Student: The target is RecU from Inquilinus limosus, a Holliday junction resolvase, possibly just one domain of it.

Its sequence is: MFEDHFTLMGKAAHVHRITDTAEVRGLNKTGFTKEQPSDFIVTENGVMYYAEVKSSSNPTSFPLSQIERGQRSAMIKQTAAGGLYFLFIHCLTKNIWFKVPAGVVLNAPKASLPWSSLNEYQWSIACKT

The starting minibinder is: GPEARRWLEEVLAKLQAAHAEHRRAAAGRGSDDDDQQDALYLYLIYRVRVGLEEVERDPSISVASVRREMRSGLRREGIRLRIEDVGAAEALLQ

Backbone model:
Amino acid sequence: MFEDHFTLMGKAAHVHRITDTAEVRGLNKTGFTKEQPSDFIVTENGVMYYAEVKSSSNPTSFPLSQIERGQRSAMIKQTAAGGLYFLFIHCLTKNIWFKVPAGVVLNAPKASLPWSSLNEYQWSIACKT
Amino acid sequence: GPEARRWLEEVLAKLQAAHAEHRRAAAGRGSDDDDQQDALYLYLIYRVRVGLEEVERDPSISVASVRREMRSGLRREGIRLRIEDVGAAEALLQ
């Protein structure tokens, strides 16, 4: 599990799951829920960032359509403010993880990110064995 | 080329003004649609700044190419942000 990676880091990391407003509050009778920027806020070795987790079984590329509009908005706003946002992508066919900075997503010229274009962002997930 | 740089600088000024006006008009509303429109202006400003760096590194980049890429990016990002009408921003990319 993504969160377990940071739990295994002990004091060096803290992961906070952002609670979905609709999940917590049935009191919003108008049906509007504020869109969340990401699933997580992570502090790792003193550096804080938003973290969103995605996976894909597409054999050649990650489709950018999997990114929700609130997540895209948060990537844009964080980048504009000089903050940090990472998209953590699990390539299911290769069993490889990538930690992708928001700028890579925002500068993508096409509707997808080829897995080969992400090689420099390869990330080693730790898990219990 | 220098025409591409000048066009990007002009567009940057227009986008910054439109963004400031949007924030003034949207103040206190807090709607998701206003937030997405704000993000669209910030995205375009970011892309203009990237374009200025690219033009500095590669003088062969034409103004037609840069304009086309900015307009294409606007349309795609508008869809991804689910903005119904990007026409005001599109007019700034003339």

What is the site like?

Tutor: It is mostly helical. The target offers nonpolar Leu64, Ile76, Ala80 and Leu106 among basic residues such as Arg69, Arg72 and Lys77, and the binder meets them chiefly with its second and third helices. All structures and outcomes here come from computation, not experiment. Each mutant is compared with the parent sequence, meaning the best design so far, and replaces it only by doing better.

Student: How does changing the binder's Arg47 to Tyr and Glu77 to Ile alter recognition of the target?

Tutor: Predicted recognition worsens greatly. Binder Arg47 only grazes the target's Leu106 and Asn107, but Glu77 forms a salt bridge with target Arg72 and rests against Ile76. The mutant cannot be placed reliably. Losing the charge pair is a plausible cause, though the tyrosine may contribute.

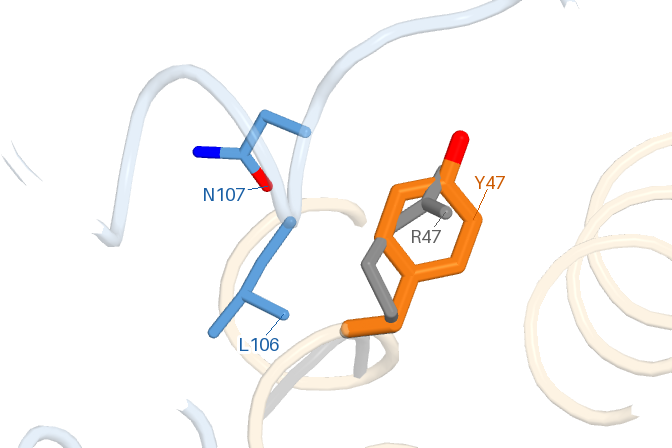
Arg47 to Tyr is overlaid on the parent's pose near target Leu106 and Asn107, with the old side chain gray, the new orange and the target's residues blue. Throughout, dashed lines are the polar contacts of just the one model drawn; a bond that most other predictions lack is treated as absent in the text.

Student: Where do Tyr43 to Asn and Leu81 to Met together belong: stronger binder, weaker binder or no change?

Tutor: A much weaker binder, as modelled. In the parent sequence both residues lie against the target's Ile76, and Leu81 also meets its Ser73. No dependable pose emerges for the mutant. Small, polar asparagine probably covers Ile76 poorly, but its effect cannot be separated from the methionine's.

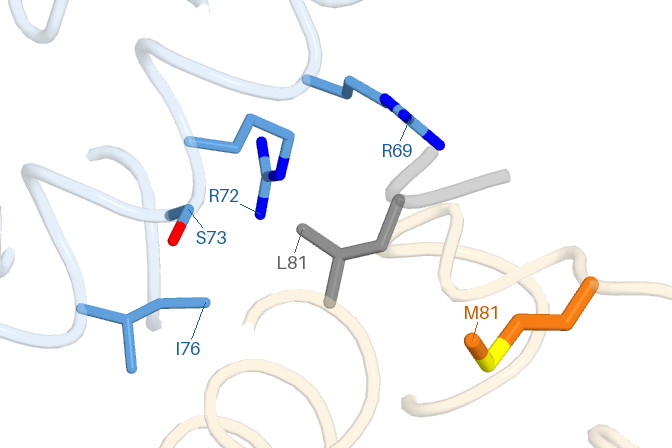
Leu81 to Met is overlaid on the parent's pose beside target Arg69, Arg72, Ser73 and Ile76.

Student: Does Gln36 to Lys with Glu77 to Leu improve binding?

Tutor: No, predicted binding is far worse, with no convincing arrangement of the complex. Binder Gln36 lies against target Arg69, where a lysine could be repelled. Leucine, meanwhile, cannot reproduce the glutamate's salt bridge to target Arg72.

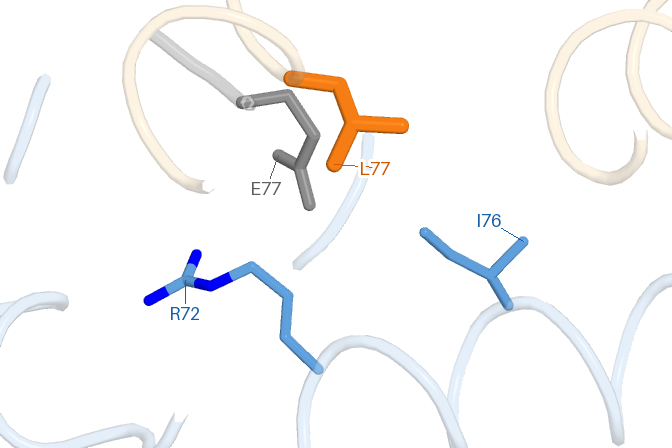
Glu77 to Leu is shown with target Arg72 and Ile76.

Student: True or false: a mutant with Glu77 to Leu and Arg80 to His binds about as well as the parent sequence.

Tutor: False; it is predicted to bind worse. Binder Arg80 touches the target's Leu64 and Arg72, bringing like charges close. Histidine should ease that repulsion, but any relief seems insufficient when the Glu77 salt bridge goes too. The new contacts are uncertain.

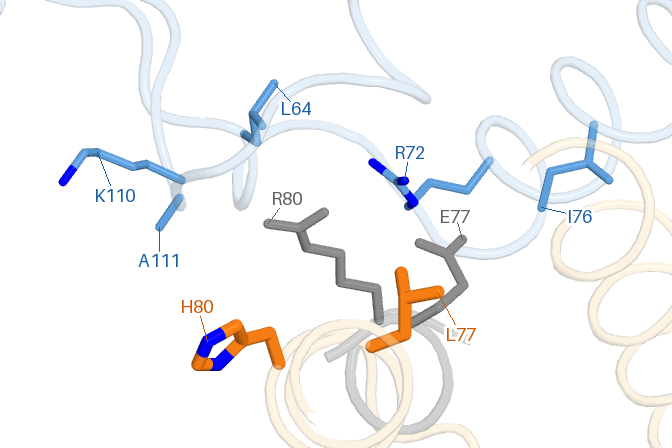
Arg80 to His and Glu77 to Leu are overlaid on the parent's pose near target Leu64, Arg72 and Ile76.

Student: Tell me plainly whether Arg80 to Asp with Leu81 to Met helps or harms.

Tutor: It harms predicted binding badly, leaving no trustworthy pose. An acid near target Arg72 sounds attractive, but aspartate may be too short and polar to cover target Leu64 as arginine does. Methionine may also disturb the fit against the target's Ser73 and Ile76.

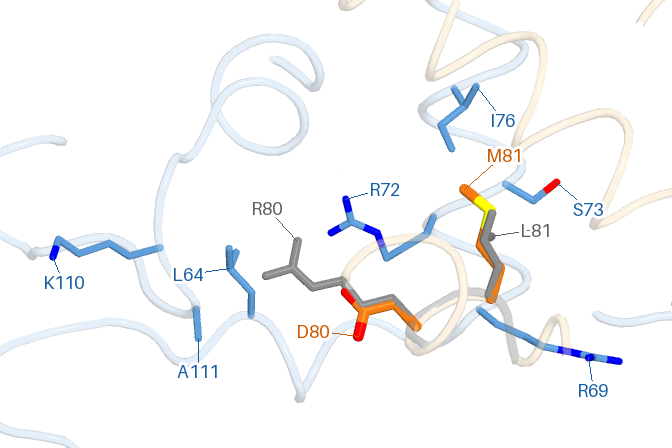
Arg80 to Asp and Leu81 to Met are overlaid on the parent's pose near target Leu64, Arg72, Ser73 and Ile76.

Student: Would Arg76 to Lys with Leu81 to Ala make a weaker binder?

Tutor: Yes, a far weaker one is expected, and its placement is unresolved. Binder Arg76 merely brushes target Pro109, whereas Leu81 sits against the target's Ser73 and Ile76. Trimming leucine to a methyl group probably removes useful packing, although the lysine is not assessed alone.

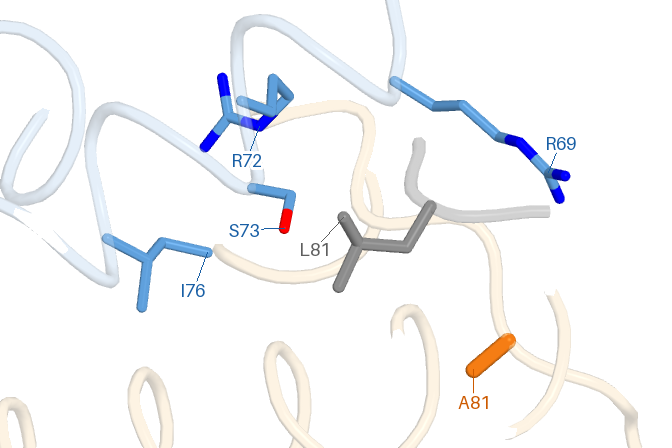
Leu81 to Ala is overlaid on the parent's pose beside target Arg69, Arg72, Ser73 and Ile76.

Student: What happens to recognition with Asp38 to Glu and Tyr43 to Phe?

Tutor: It improves in the prediction, and both substitutions enter the parent sequence. Either acid at binder position 38 only skims target Lys77. Phe43 keeps the contact with target Ile76 and adds Leu106, so a ring without the hydroxyl may settle well on this nonpolar patch. Elsewhere, binder Arg80 gains a hydrogen bond to the backbone of target Lys110, and binder Leu81 reaches target Arg72. Neither substitution can take sole credit.

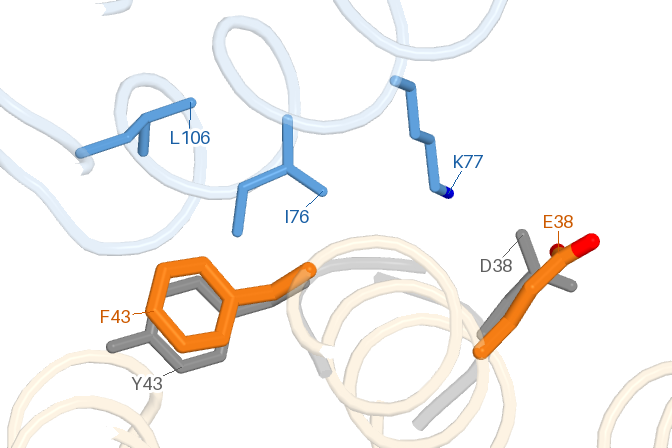
Tyr43 to Phe and Asp38 to Glu are shown with target Ile76, Lys77 and Leu106.

Student: Stronger, weaker or no change for Gln36 to Met with Leu42 to Ile?

Tutor: Much stronger, by prediction, and both carry forward. Met36 keeps glutamine's contact with target Arg69 and adds Ser73, perhaps because a flexible nonpolar chain lies well along arginine's stem. Ile42 trades the target's Ala80 for its Ile76 and Lys77. Target Arg69 also gains a salt bridge from binder Asp33 and a hydrogen bond from the backbone of binder Leu81, while binder Ala39 loses touch with target Ile76.

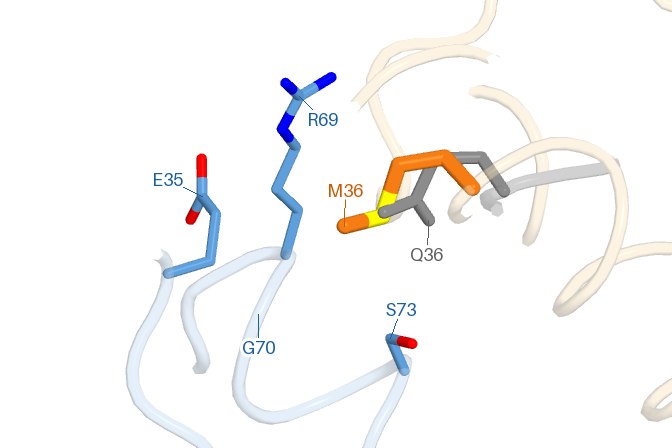
Gln36 to Met is shown with target Glu35, Arg69, Gly70 and Ser73.

Student: Is binding improved by Tyr46 to Glu with Glu77 to Arg?

Tutor: No, computed binding is far worse, without a credible pose. Binder Tyr46 covers the target's Thr79, Leu106 and Asn107 and hydrogen bonds to that asparagine, a broad contact that glutamate is unlikely to match. Arg77 would also face target Arg72 with a like charge in place of a salt bridge.

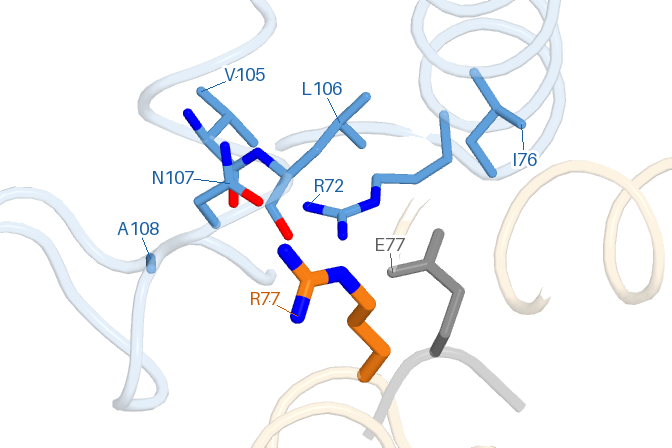
Glu77 to Arg is overlaid on the parent's pose with target Arg72, Ile76, Leu106 and Asn107.

Student: Suppose I claim that Ile42 to Leu, Glu69 to Arg and Arg80 to Phe leave binding about equal.

Tutor: False; predicted binding is better, and all three join the parent sequence. Phe80 lies against the target's Leu64, Ser65 and Arg72, plausibly keeping arginine's packing without its repulsion. Leu42 returns from the target's Ile76 and Lys77 to its Ala80, and binder position 69 makes no lasting contact either way. Binder Val50 now meets target Asn107, and binder Arg76 the target's Lys110 and Ala111. The gain comes despite losing the Asp33 salt bridge and a hydrogen bond from binder Arg47 to target Asn107.

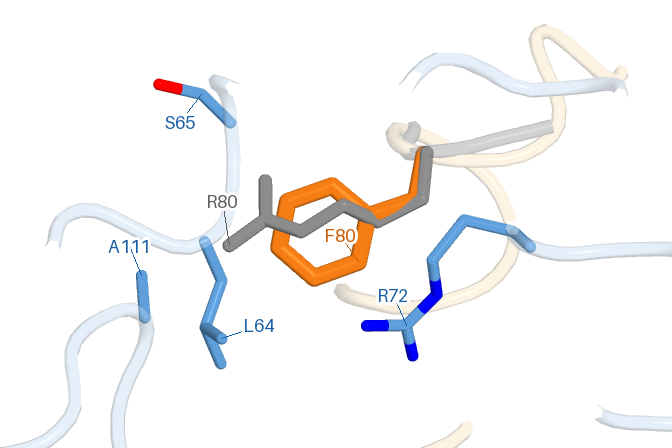
Arg80 to Phe is shown with target Leu64, Ser65, Arg72 and Ala111.

Student: Does Ala39 to Phe with Val50 to Leu help or harm?

Tutor: It harms modelled binding severely. Binder Ala39 sits against target Ser73, and Val50 against target Asn107. Both replacements are larger and may hold the surfaces apart, though there is no reliable pose to confirm crowding.

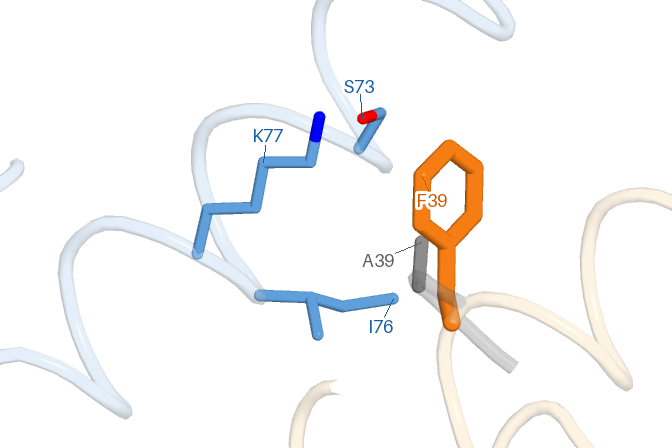
Ala39 to Phe is shown with target Ser73, Ile76 and Lys77.

Student: I wonder whether Ala39 to Trp with Phe80 to His weakens the binder.

Tutor: Yes, it is predicted to be far weaker, with no settled placement. Tryptophan may not fit where alanine meets target Ser73, and histidine offers a more polar ring than phenylalanine to target Leu64. Either could be responsible.

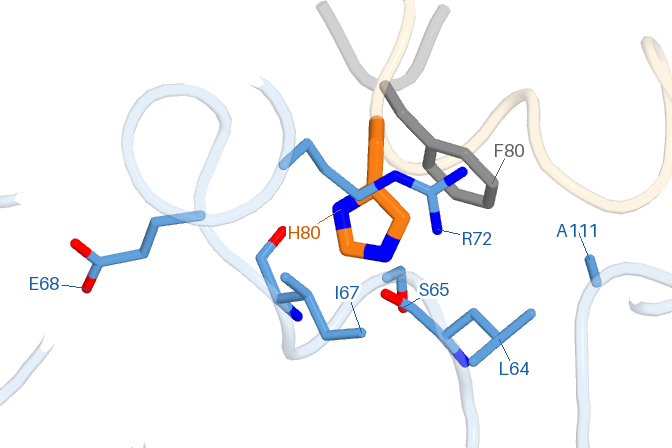
Phe80 to His is overlaid on the parent's pose near target Leu64, Ser65 and Arg72.

Student: How do Glu38 to Asp and Phe80 to Leu affect recognition?

Tutor: Predicted recognition is essentially unchanged, so the parent sequence stays. Binder position 38 still only grazes target Lys77. Leu80 keeps the target's Arg72 but loses its Leu64 and Ser65, while binder Arg47 regains the hydrogen bond to target Asn107. An aromatic ring seems dispensable at position 80.

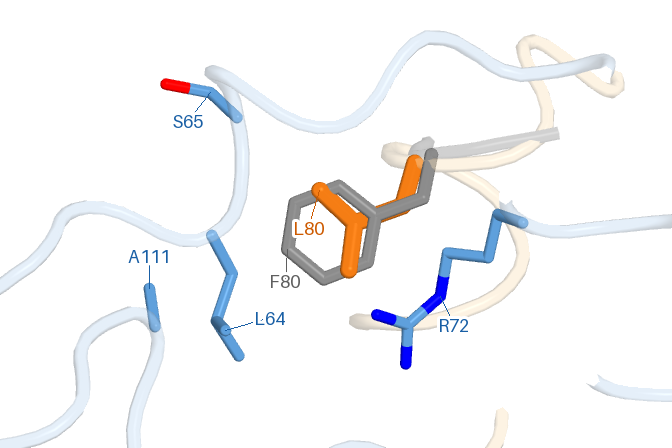
Phe80 to Leu is shown with target Leu64, Ser65, Arg72 and Ala111.

Student: How would you class Asp35 to Thr with Glu38 to Lys: stronger, weaker or no change?

Tutor: Far weaker, as computed, and its contacts cannot be assigned. Threonine gives up the salt bridge from binder Asp35 to target Lys34, and Lys38 would put a positive charge near target Lys77. Both plausibly spoil the match with this basic surface.

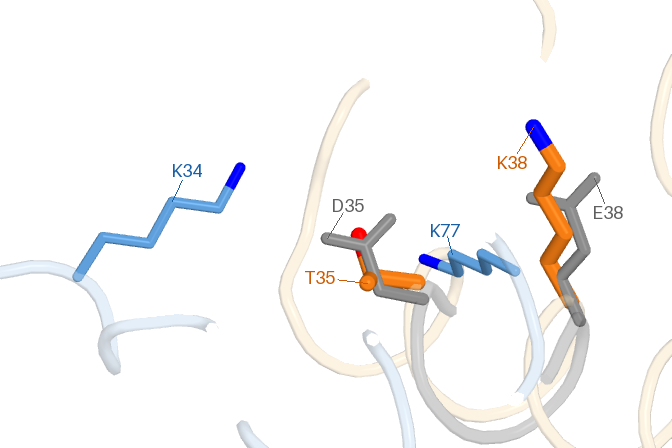
Asp35 to Thr and Glu38 to Lys are overlaid on the parent's pose beside target Lys34 and Lys77.

Student: Do Phe43 to Tyr, Phe80 to Met and Arg82 to Met improve binding?

Tutor: No, the predicted effect is roughly neutral, and none is kept. Tyr43 retains target Ile76 but loses Leu106, and Met80 retains target Leu64 and Arg72 but loses Ser65. In a binder loop, Met82 still touches target Arg69, now without a like charge. Binder Glu77 adds packing against target Arg72, while binder Arg47 loses a hydrogen bond to target Leu106 and binder Arg76 leaves target Ala111. Gains and losses may cancel.

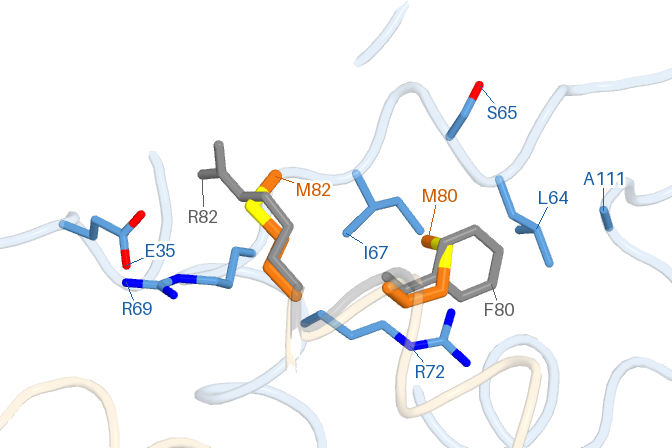
Phe80 to Met and Arg82 to Met are shown with target Leu64, Ser65, Arg69 and Arg72.

Student: True or false: Leu42 to Arg with Phe80 to Asn roughly matches the parent sequence.

Tutor: False; expected binding is far worse, with no clear docking position. Binder Leu42 covers target Ala80, and arginine would bring charge to that nonpolar spot, near target Lys77. Asparagine probably cannot replace the ring's packing against the target's Leu64 and Arg72.

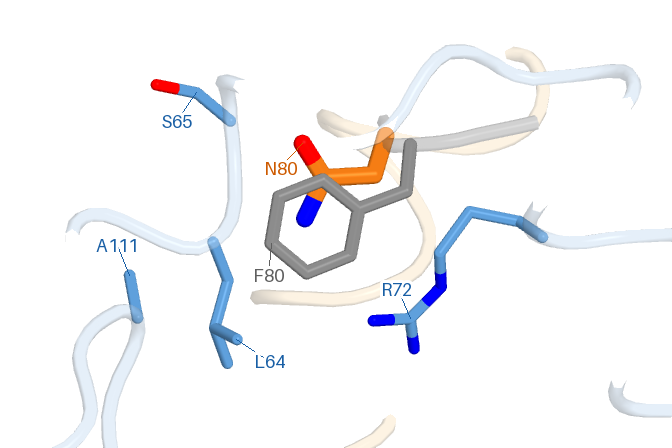
Phe80 to Asn is overlaid on the parent's pose near target Leu64, Ser65, Arg72 and Ala111.

Student: Plainly, do Ala13 to Arg, Ile79 to Arg and Phe80 to Leu help or harm?

Tutor: Neither, really, in the prediction, so the parent sequence stands. Binder positions 13, in the first helix, and 79, in the third, have no persistent target contact before or after. Here Leu80 touches the target's Leu64, Ser65 and Arg72 just as phenylalanine does, again suggesting that leucine can serve.

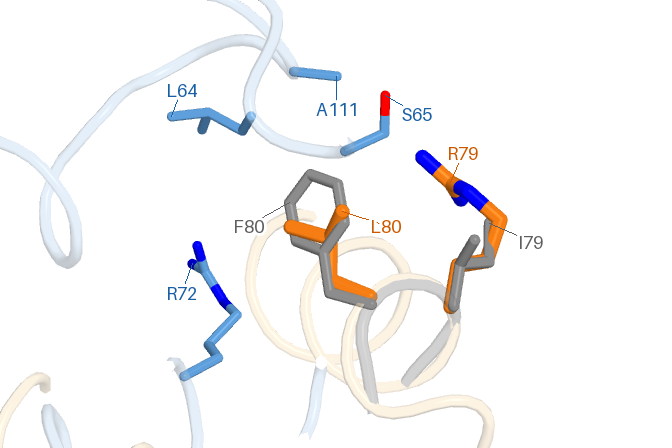
Phe80 to Leu and Ile79 to Arg are shown with target Leu64, Ser65, Arg72 and Ala111.

Student: Might Asp35 to Glu, Leu42 to Phe and Leu81 to Ile give a weaker binder?

Tutor: Yes, weaker as modelled. Binder Glu35 loses the salt bridge to target Lys34 and only brushes Lys77. Phe42 touches the target's Lys77 as well as Ala80. Ile81 makes a backbone hydrogen bond to target Arg69 but lacks leucine's packing against Arg72, Ser73 and Ile76. Binder Tyr46 and Val50 also stop packing against target Asn107, although binder Arg47 gains a hydrogen bond there and binder Arg76 meets target Pro109. Shape seems to matter even when charge and nonpolar character are preserved.

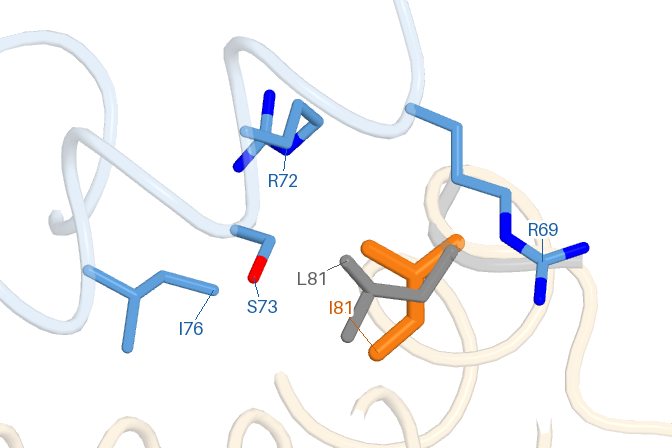
Leu81 to Ile is shown with target Arg69, Arg72, Ser73 and Ile76.

Student: Which design is best overall?

Tutor: The one carrying Gln36 to Met, Asp38 to Glu, Tyr43 to Phe, Glu69 to Arg and Arg80 to Phe, with Leu42 restored. It is predicted to bind far better than the start, through a confidently modelled interface.

Its sequence is: GPEARRWLEEVLAKLQAAHAEHRRAAAGRGSDDDDMQEALYLFLIYRVRVGLEEVERDPSISVASVRRRMRSGLRREGIFLRIEDVGAAEALLQ

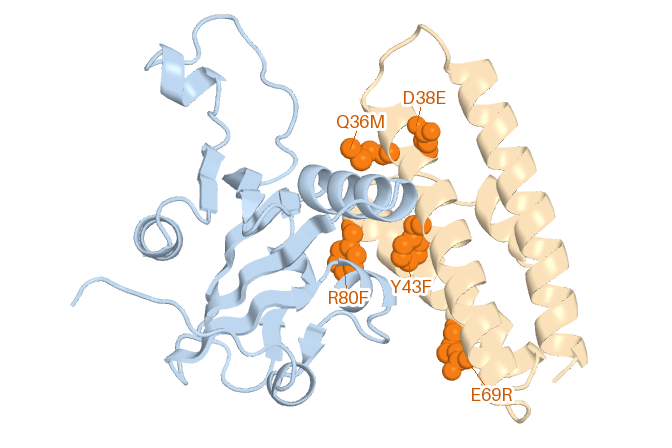
The whole final complex has the target in pale blue and the binder in pale orange, with side chains that differ from the start as orange spheres.

Student: So what does this target want from a binder?

Tutor: The predictions favor nonpolar packing supported by well-placed acids, though the substitutions come in groups, so individual roles are inferred. On the binder's second helix, they favor Met36 against target Arg69 and Ser73, a small residue at 39, leucine or isoleucine at 42, an aromatic ring at 43 over target Ile76, and Tyr46 against target Leu106 and Asn107. On the third, they favor Leu81 against target Ser73 and Ile76, and phenylalanine at 80 beside target Leu64 and Arg72, with leucine or methionine tolerated there. Binder Asp35 and Glu77 pair with target Lys34 and Arg72, and either acid suits binder position 38.

In the binder, the predictions argue against removing or reversing those negative charges, adding bulk at 39, replacing Leu81, or putting charged or small polar residues at 42, 43, 46 and 80.